# Shaping a Minibinder Against Lysozyme

The target is a lysozyme, a type of enzyme that cuts the peptidoglycan of bacterial cell walls. The site is a helical stretch of its surface, where polar and acidic side chains sit among hydrophobic ones.

Target sequence: MIDIEQLKADLRRDEGTRAKPYRDTVGKLTIGVGRNLDDVGLVPGEIELLLSNDTHTVVAALNQHCPWWVELPEPQGRALANMCFNLGVTRLLGFKKMLAALEARQFHTAADEALDSKWARQVKGRATRIAALYRTT

The starting minibinder, 89 residues long: KKMTKDDEEENEKNAERLKKLAEELSDLDLSSISNEELRKLIDYLKKVLDEIFSGDIPFSANLETQRIIIETYISYFEALLRYREAKEQ

This is the structural model for those sequences.
């Protein structure tokens, strides 16, 4: 039986380890240790792990920048986390009127401010669903 | 380090344990839980993770996923506790 740990070490050496995507010599989008995203992509277990990591990152960012969010009702907290995931925390923090409204529990105002944005015009249906969550009673 | 059949069984058992724990956490009414109870819950969750992940075996992707889910709950609960305590000052 082959030595799996030695094989992994050889592959890390020969393929390299890349956190950012790049095009290989034939133009295939590639990442990690030689993972071909165009032809192989991700399997379900890998997708779930990435989603769990990214959700943890969103929660950590909201804990740091919007500490009041932990007392929001569940629909409003989930909507804010969804926005943060989509925008990243830096762009989310630019929604000053929306965030002030959420902190003050003025949820209809928060929904209106979210919809009154370039972001809402770009993502369309997603913004409608997030605004509906903000308005949930 | 090679994952044995026994390691795979232990990984699956632990992943199911954490999955059930996450389901119980998602059902909590945090408005009814005191700061003392929340602190004890956080300490318990950390102890469970230490018990499962202090070992020397390779961990499956599924078990790592469940670990991250529990760590996300811990992070949220710690932030809630800090926010409540700040309001009480």
């Amino acid at each position: 039986m082959i030595d799996i740990e030695q094989l992994k070490a050889d592959l890390r050496r020969d393929e390299g380890t890349r956190a950012k995507p790049y095009r290989d010599t034939v133009g295939k989008l590639t990442i990690g240790v030689g993972r071909n995203l165009d032809d192989v992509g991700l399997v379900p277990g890998e997708i779930e792990l990435l989603l769990s990591n990214d959700t943890h990152t969103v929660v950590a960012a909201l804990n740091q920048h919007c500490p009041w969010w932990v007392e929001l009702p569940e629909p409003q907290g989930r909507a804010l986390a969804n926005m943060c995931f989509n925008l990243g925390v830096t762009r989310l923090l630019g929604f000053k009127k929306m965030l002030a409204a959420l902190e003050a529990r003025q949820f209809h105002t928060a929904a209106d401010e979210a919809l009154d944005s370039k972001w809402a015009r770009q993502v369309k249906g997603r913004a409608t669903r997030i605004a509906a969550l903000y308005r949930t009673t | 380090k090679k994952m044995t059949k026994d390691d795979e069984e232990e990984n699956e058992k632990n992943a199911e344990r954490l999955k059930k724990l996450a389901e119980e956490l998602s059902d909590l009414d945090l408005s009814s839980i005191s700061n003392e109870e929340l602190r004890k819950l956080i300490d318990y969750l950390k102890k469970v993770l230490d018990e499962i992940f202090s070992g020397d075996i390779p961990f499956s992707a599924n078990l790592e996923t469940q670990r991250i889910i529990i760590e996300t709950y811990i992070s949220y609960f710690e932030a809630l506790l800090r926010y409540r305590e700040a309001k009480e000052q």

The binder lays its third helix along the site, from binder Thr65 against target Glu48 to binder Lys87 beside target Glu71. Every structure and outcome here is a computed prediction, with nothing measured in the lab. At each step, a script makes one or more swaps in the incumbent, the best design so far.

## Step 1: Positions 76 and 80

With tyrosine 76 to leucine and leucine 80 to isoleucine, the binder's predicted hold on the target is far weaker. Binder Tyr76 rests against target Trp69 and Val70 and hydrogen-bonds to the Val70 backbone. Leucine keeps only the Trp69 contact, while Ile80 still meets Val70. Contacts at binder Thr65 and Lys87 also disappear. Losing the tyrosine is the likelier cause, though the swaps are not tested separately.

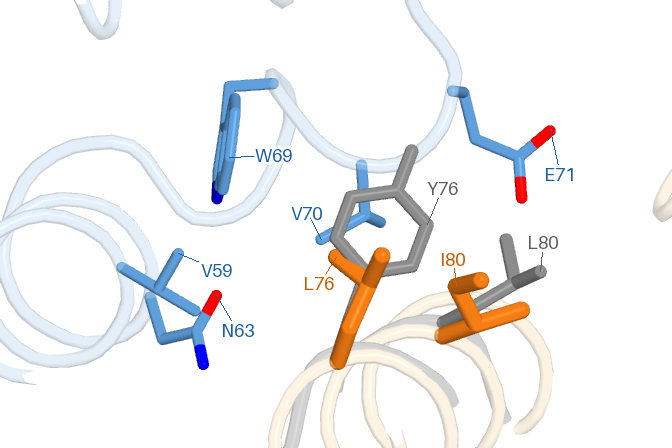
Tyrosine 76 to leucine and leucine 80 to isoleucine, with old side chains gray, new ones orange, and target residues including Trp69 and Val70 blue. Here and below, any dashes link polar atoms that lie close in one sampled model; the text goes by what most predictions agree on, which may be fewer bonds.

## Step 2: Position 83

Swapping tyrosine 83 to leucine strongly disfavors predicted binding. The binder's ring spreads across target Pro67, Trp68, Val70 and Glu71, a patch that leucine is probably too small to cover. The variant cannot be placed reliably on the target, so its contacts are unknown.

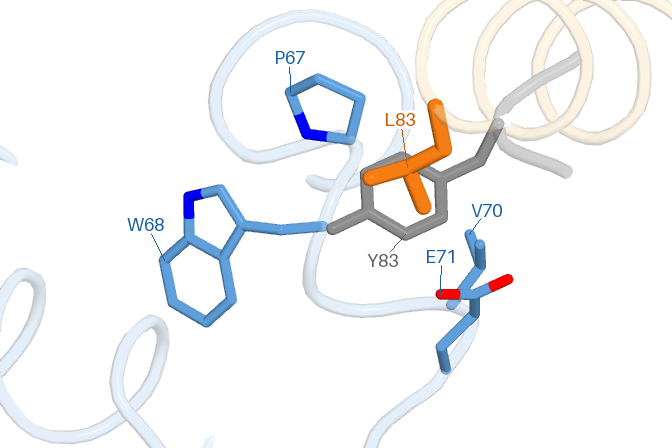
Tyrosine 83 to leucine, beside target Pro67, Trp68, Val70 and Glu71.

## Step 3: Positions 47 and 80

With lysine 47 to glycine and leucine 80 to lysine, the binder's modelled engagement likely intensifies. Binder position 47, in the second helix, makes no lasting target contact either way. Lys80 keeps leucine's contact with target Val70, then adds a hydrogen bond to that backbone and a salt bridge to target Glu71, replacing the bridge from binder Lys87. A hydrocarbon stem with a charged tip seems well suited here. Binder Thr72 also gains a hydrogen bond to target His56. Both swaps carry forward.

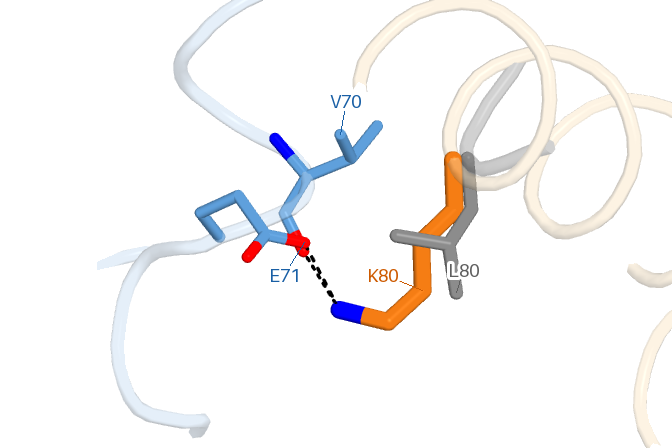
Leucine 80 to lysine, with target Val70 and Glu71.

## Step 4: Positions 68 and 84

Following isoleucine 68 to histidine and arginine 84 to asparagine, predicted affinity falls far below the incumbent's. Binder Ile68 nestles against target Ser52 and Asn53, while binder Arg84 only grazes target Glu71. A rigid ring may fit poorly in isoleucine's place, but with paired swaps and no trustworthy model of the new complex, the cause stays open.

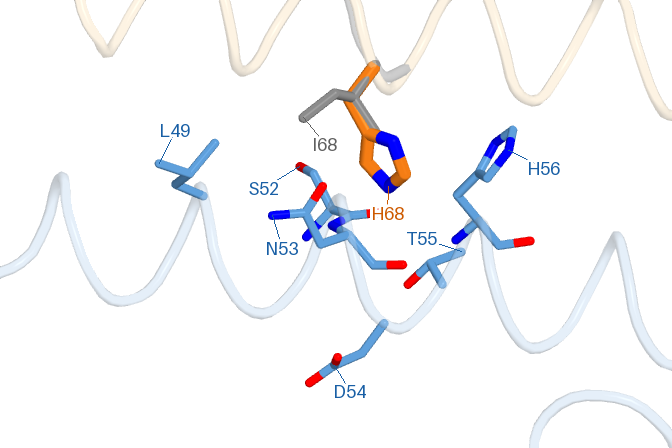
Isoleucine 68 to histidine, overlaid on the incumbent's pose near target Ser52, Asn53 and His56.

## Step 5: Position 80

The way I see it, lysine 80 to methionine is a loss for predicted binding. Methionine still lies against target Val70 but gives up the backbone hydrogen bond and the salt bridge to target Glu71. Binder Lys87 resumes its own bridge without making up the difference. This lone swap suggests that Lys80's charged tip matters.

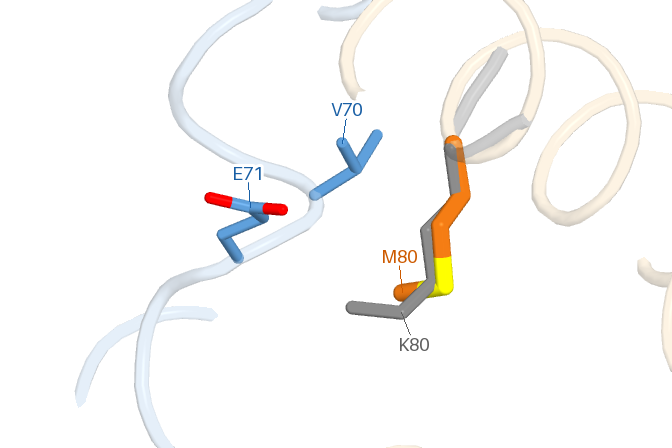
Lysine 80 to methionine, next to target Val70 and Glu71.

## Step 6: Positions 1 and 65

One would expect the variant with lysine 1 to arginine and threonine 65 to tyrosine to bind more weakly than the incumbent. The binder's first residue loses a faint contact with target Glu5. Tyr65 meets target Glu48 and Leu49 just as threonine does, and binder Glu64 gains contact with Leu49. These contacts do not explain the decline.

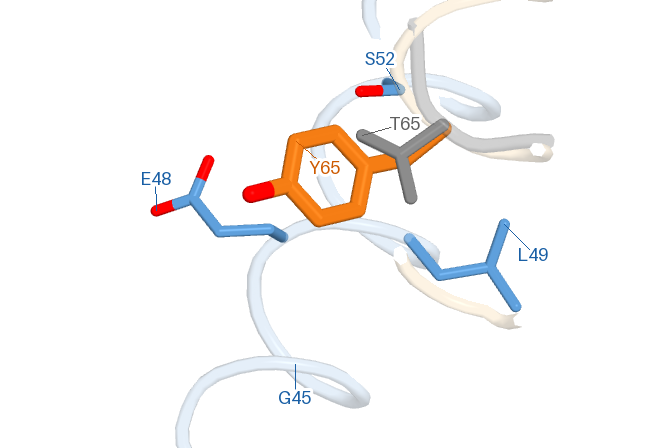
Threonine 65 to tyrosine, among target Gly45, Glu48, Leu49 and Ser52.

## Step 7: Position 68

In the isoleucine 68 to aspartate variant, the binder's computed grip is weaker. Aspartate hydrogen-bonds to target Ser52, His56 and the Asn53 backbone, while binder Thr72 loses its bond to His56. Pulling a carboxylate out of water is costly, and the new bonds may not repay that cost.

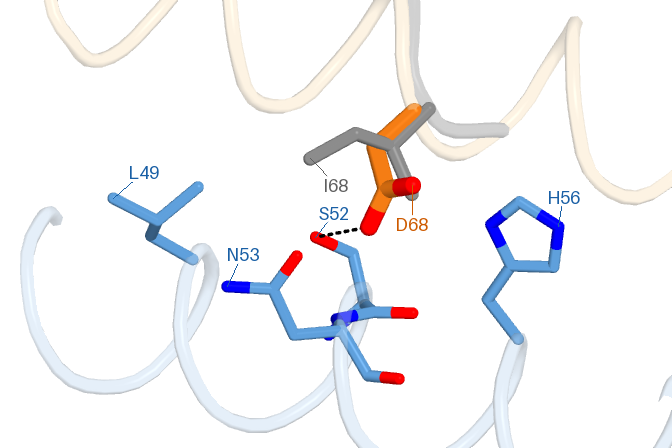
Isoleucine 68 to aspartate, with target Ser52, Asn53 and His56.

## Step 8: Position 1

Swapping lysine 1 to phenylalanine has an essentially neutral influence on predicted binding. From the loop at the start of the binder, either side chain merely brushes target Glu5, probably too lightly for its chemistry to matter. The incumbent stays.

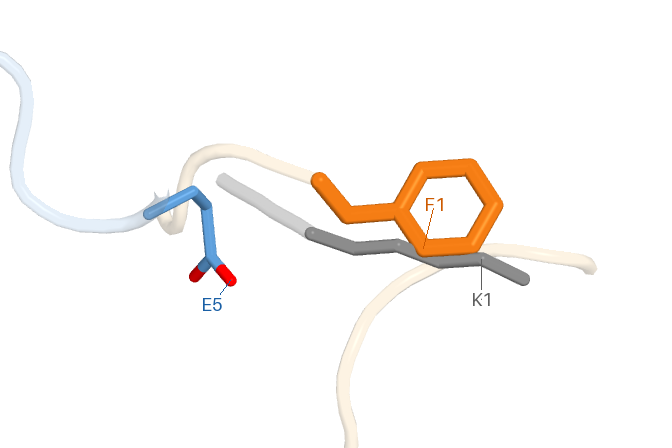
Lysine 1 to phenylalanine, near target Glu5.

## Step 9: Position 61

The alanine 61 to isoleucine variant's modelled engagement likely strengthens. Alanine, early in the binder's third helix, has no consistent contact with the target. Isoleucine reaches target Glu46 and Leu49, plausibly extending the interface by covering the leucine and the glutamate's nonpolar stem. This variant becomes the incumbent.

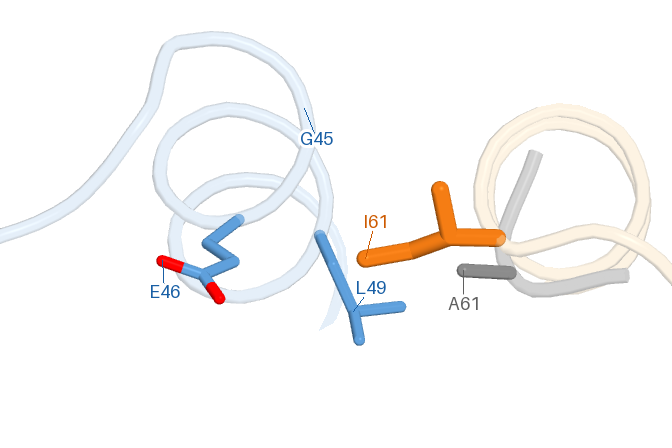
Alanine 61 to isoleucine, beside target Gly45, Glu46 and Leu49.

## Step 10: Positions 2 and 6

After lysine 2 to proline and aspartate 6 to glutamate, predicted affinity stays near the incumbent's. Binder position 2 trades a glancing contact with target Met1 for one with Glu5, and position 6, in the first helix, stays out of the interface. Neither swap is kept.

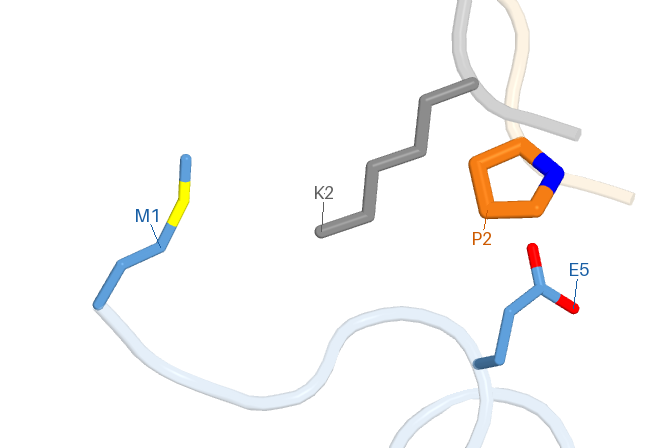
Lysine 2 to proline, with target Met1 and Glu5.

## Step 11: Positions 68 and 84

As I read it, isoleucine 68 to phenylalanine with arginine 84 to asparagine is a large loss for predicted binding. The binder shifts, and position 68 leaves target Ser52 and Asn53 for His56, Thr57 and Ala60. Binder Ile69 and Thr72 find new contacts, but Ile61 loses target Glu46 and Leu49, and Thr65 loses target Glu48. Position 84 still only skims target Glu71. The bulky ring may push the helix out of register, although Asn84 could share the blame.

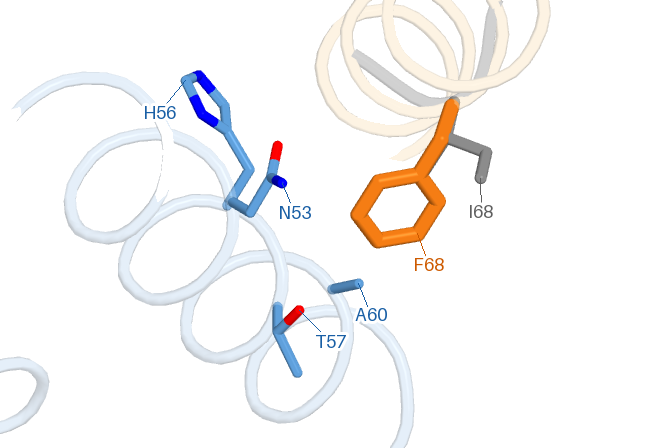
Isoleucine 68 to phenylalanine, with the old binder overlaid on the new pose near target Asn53, His56, Thr57 and Ala60.

## Step 12: Positions 75 and 76

With serine 75 to tyrosine and tyrosine 76 to tryptophan, one would expect looser binding than the incumbent's. Binder Tyr75 reaches target His56 and Ala60 and keeps its backbone bond to Asn63, but serine's side-chain bond is gone. Binder Trp76 covers target Val59, Trp69 and Val70 without bonding to the Val70 backbone. The added bulk apparently cannot replace well-placed hydroxyls.

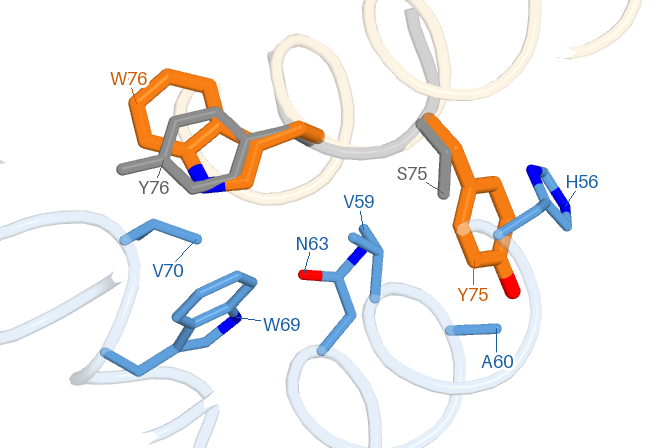
Serine 75 to tyrosine and tyrosine 76 to tryptophan, among target His56, Asn63, Trp69 and Val70.

## Step 13: Positions 1 and 69

With lysine 1 to arginine and isoleucine 69 to asparagine, the binder's predicted hold is stronger. Binder Ile69 hardly reaches target Ser52, whereas asparagine's amide hydrogen-bonds to it. Position 1 makes no stable contact before or after, so the new bond is the more plausible explanation. Both swaps join the incumbent.

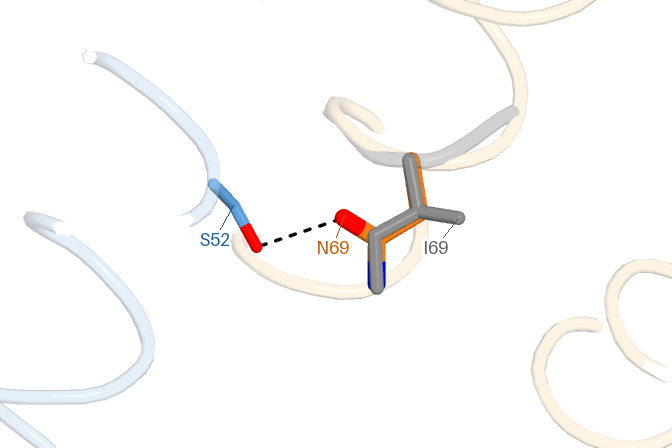
Isoleucine 69 to asparagine, beside target Ser52.

## Step 14: Position 69

Swapping asparagine 69 to methionine disfavors modelled binding. Methionine touches target Ser52 but loses the hydrogen bond, which supports the idea that this serine is best met here by a polar partner.

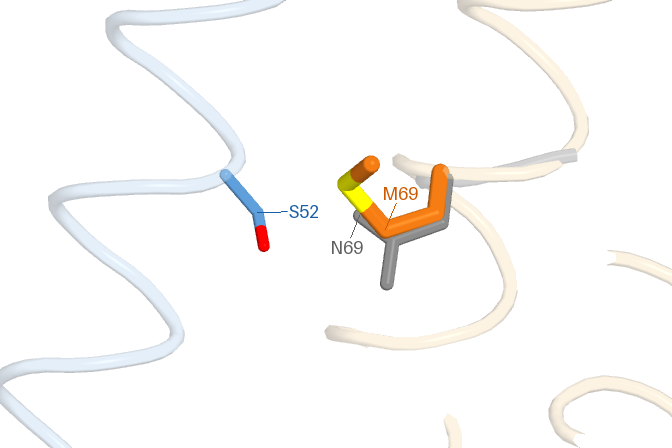
Asparagine 69 to methionine, beside target Ser52.

## Step 15: Position 71

With the binder's glutamate 71 to leucine, predicted engagement likely remains steady. Both side chains sit at the fringe of the interface, scarcely meeting target His56, which may be why removing the charge matters so little. The incumbent keeps its glutamate.

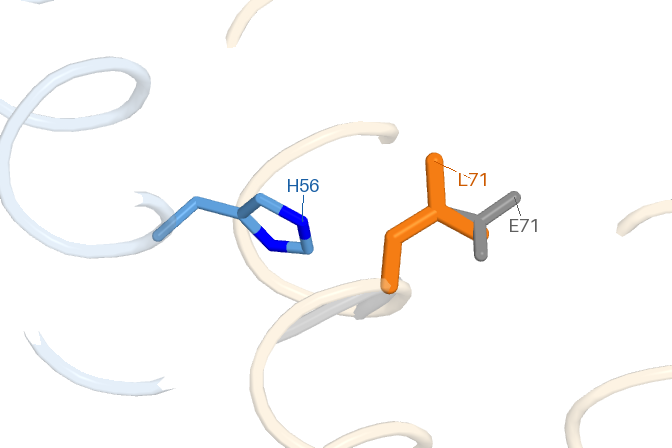
Binder glutamate 71 to leucine, near target His56.

## Step 16: Position 79

Following alanine 79 to arginine, computed affinity decreases relative to the incumbent. Alanine sits against target Asn63. Arginine adds a bond to that residue's backbone and reaches target Pro67 and Val70, but binder Arg84 loses the salt bridge it now makes with target Glu71. The long, charged newcomer may disturb an already well-fitted region.

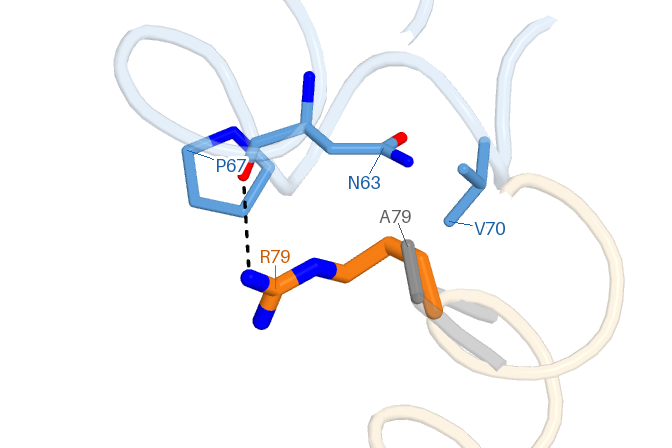
Alanine 79 to arginine, with target Asn63, Pro67 and Val70.

## Step 17: Positions 65 and 83

To my eye, threonine 65 to valine with tyrosine 83 to isoleucine is a loss for predicted binding. Binder Val65 retains target Glu48 and Leu49, but Ile83 holds only target Pro67 and Glu71, letting go of Trp68 and Val70. Binder Ile61 also loses target Glu46 and Leu49, and Lys87 takes over Arg84's salt bridge. The missing ring echoes step 2, though valine may contribute.

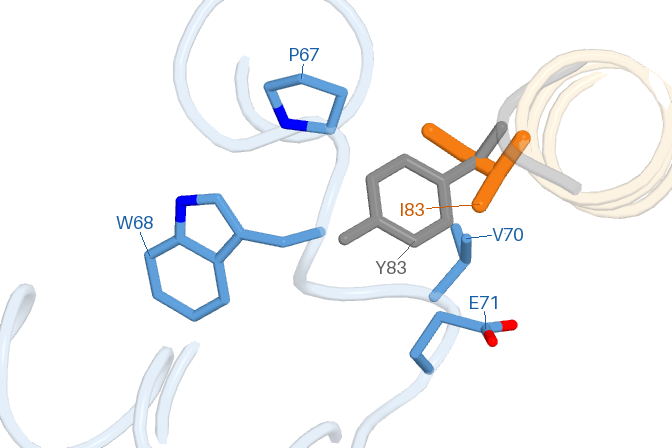
Tyrosine 83 to isoleucine, beside target Pro67, Trp68, Val70 and Glu71.

## What this target wants

The best design is the incumbent from step 13, predicted to bind far better than the start, with a confidently modelled interface. It carries lysine 1 to arginine, lysine 47 to glycine, alanine 61 to isoleucine, isoleucine 69 to asparagine and leucine 80 to lysine. The first two may simply be passengers.

Final sequence: RKMTKDDEEENEKNAERLKKLAEELSDLDLSSISNEELRKLIDYLKGVLDEIFSGDIPFSINLETQRINIETYISYFEAKLRYREAKEQ

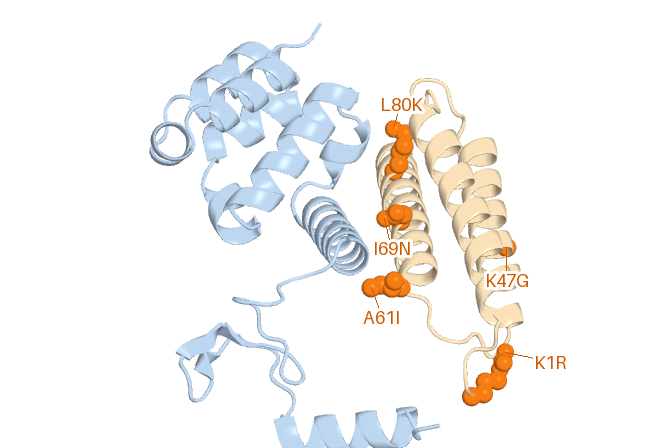
The final complex, with the target pale blue, the binder pale orange, and side chains that differ from the start as orange spheres.

The predictions favor an interface carried by the binder's third helix. At one end, they favor hydrophobic Ile61 over target Gly45, Glu46 and Leu49, with compact Thr65 alongside. In the middle, binder Ile68 fits against target Ser52 and Asn53, and binder Thr72 against target His56 and Val59. Small polar Asn69 and Ser75 supply hydrogen bonds to target Ser52 and Asn63, respectively. At the far end, the preference is for a small residue at binder position 79, tyrosines at 76 and 83 around target Val70, and positive Lys80 and Arg84 facing target Glu71.

The same predictions argue against aspartate at 68, arginine at 79, methionine at 69 or 80, and an aliphatic replacement for Tyr83. Less directly, paired swaps caution against rings at 65, 68 or 75 and against replacing Tyr76. Extra contacts alone do not ensure better predicted binding: the favored side chains match the chemistry in front of them and leave the helix seated.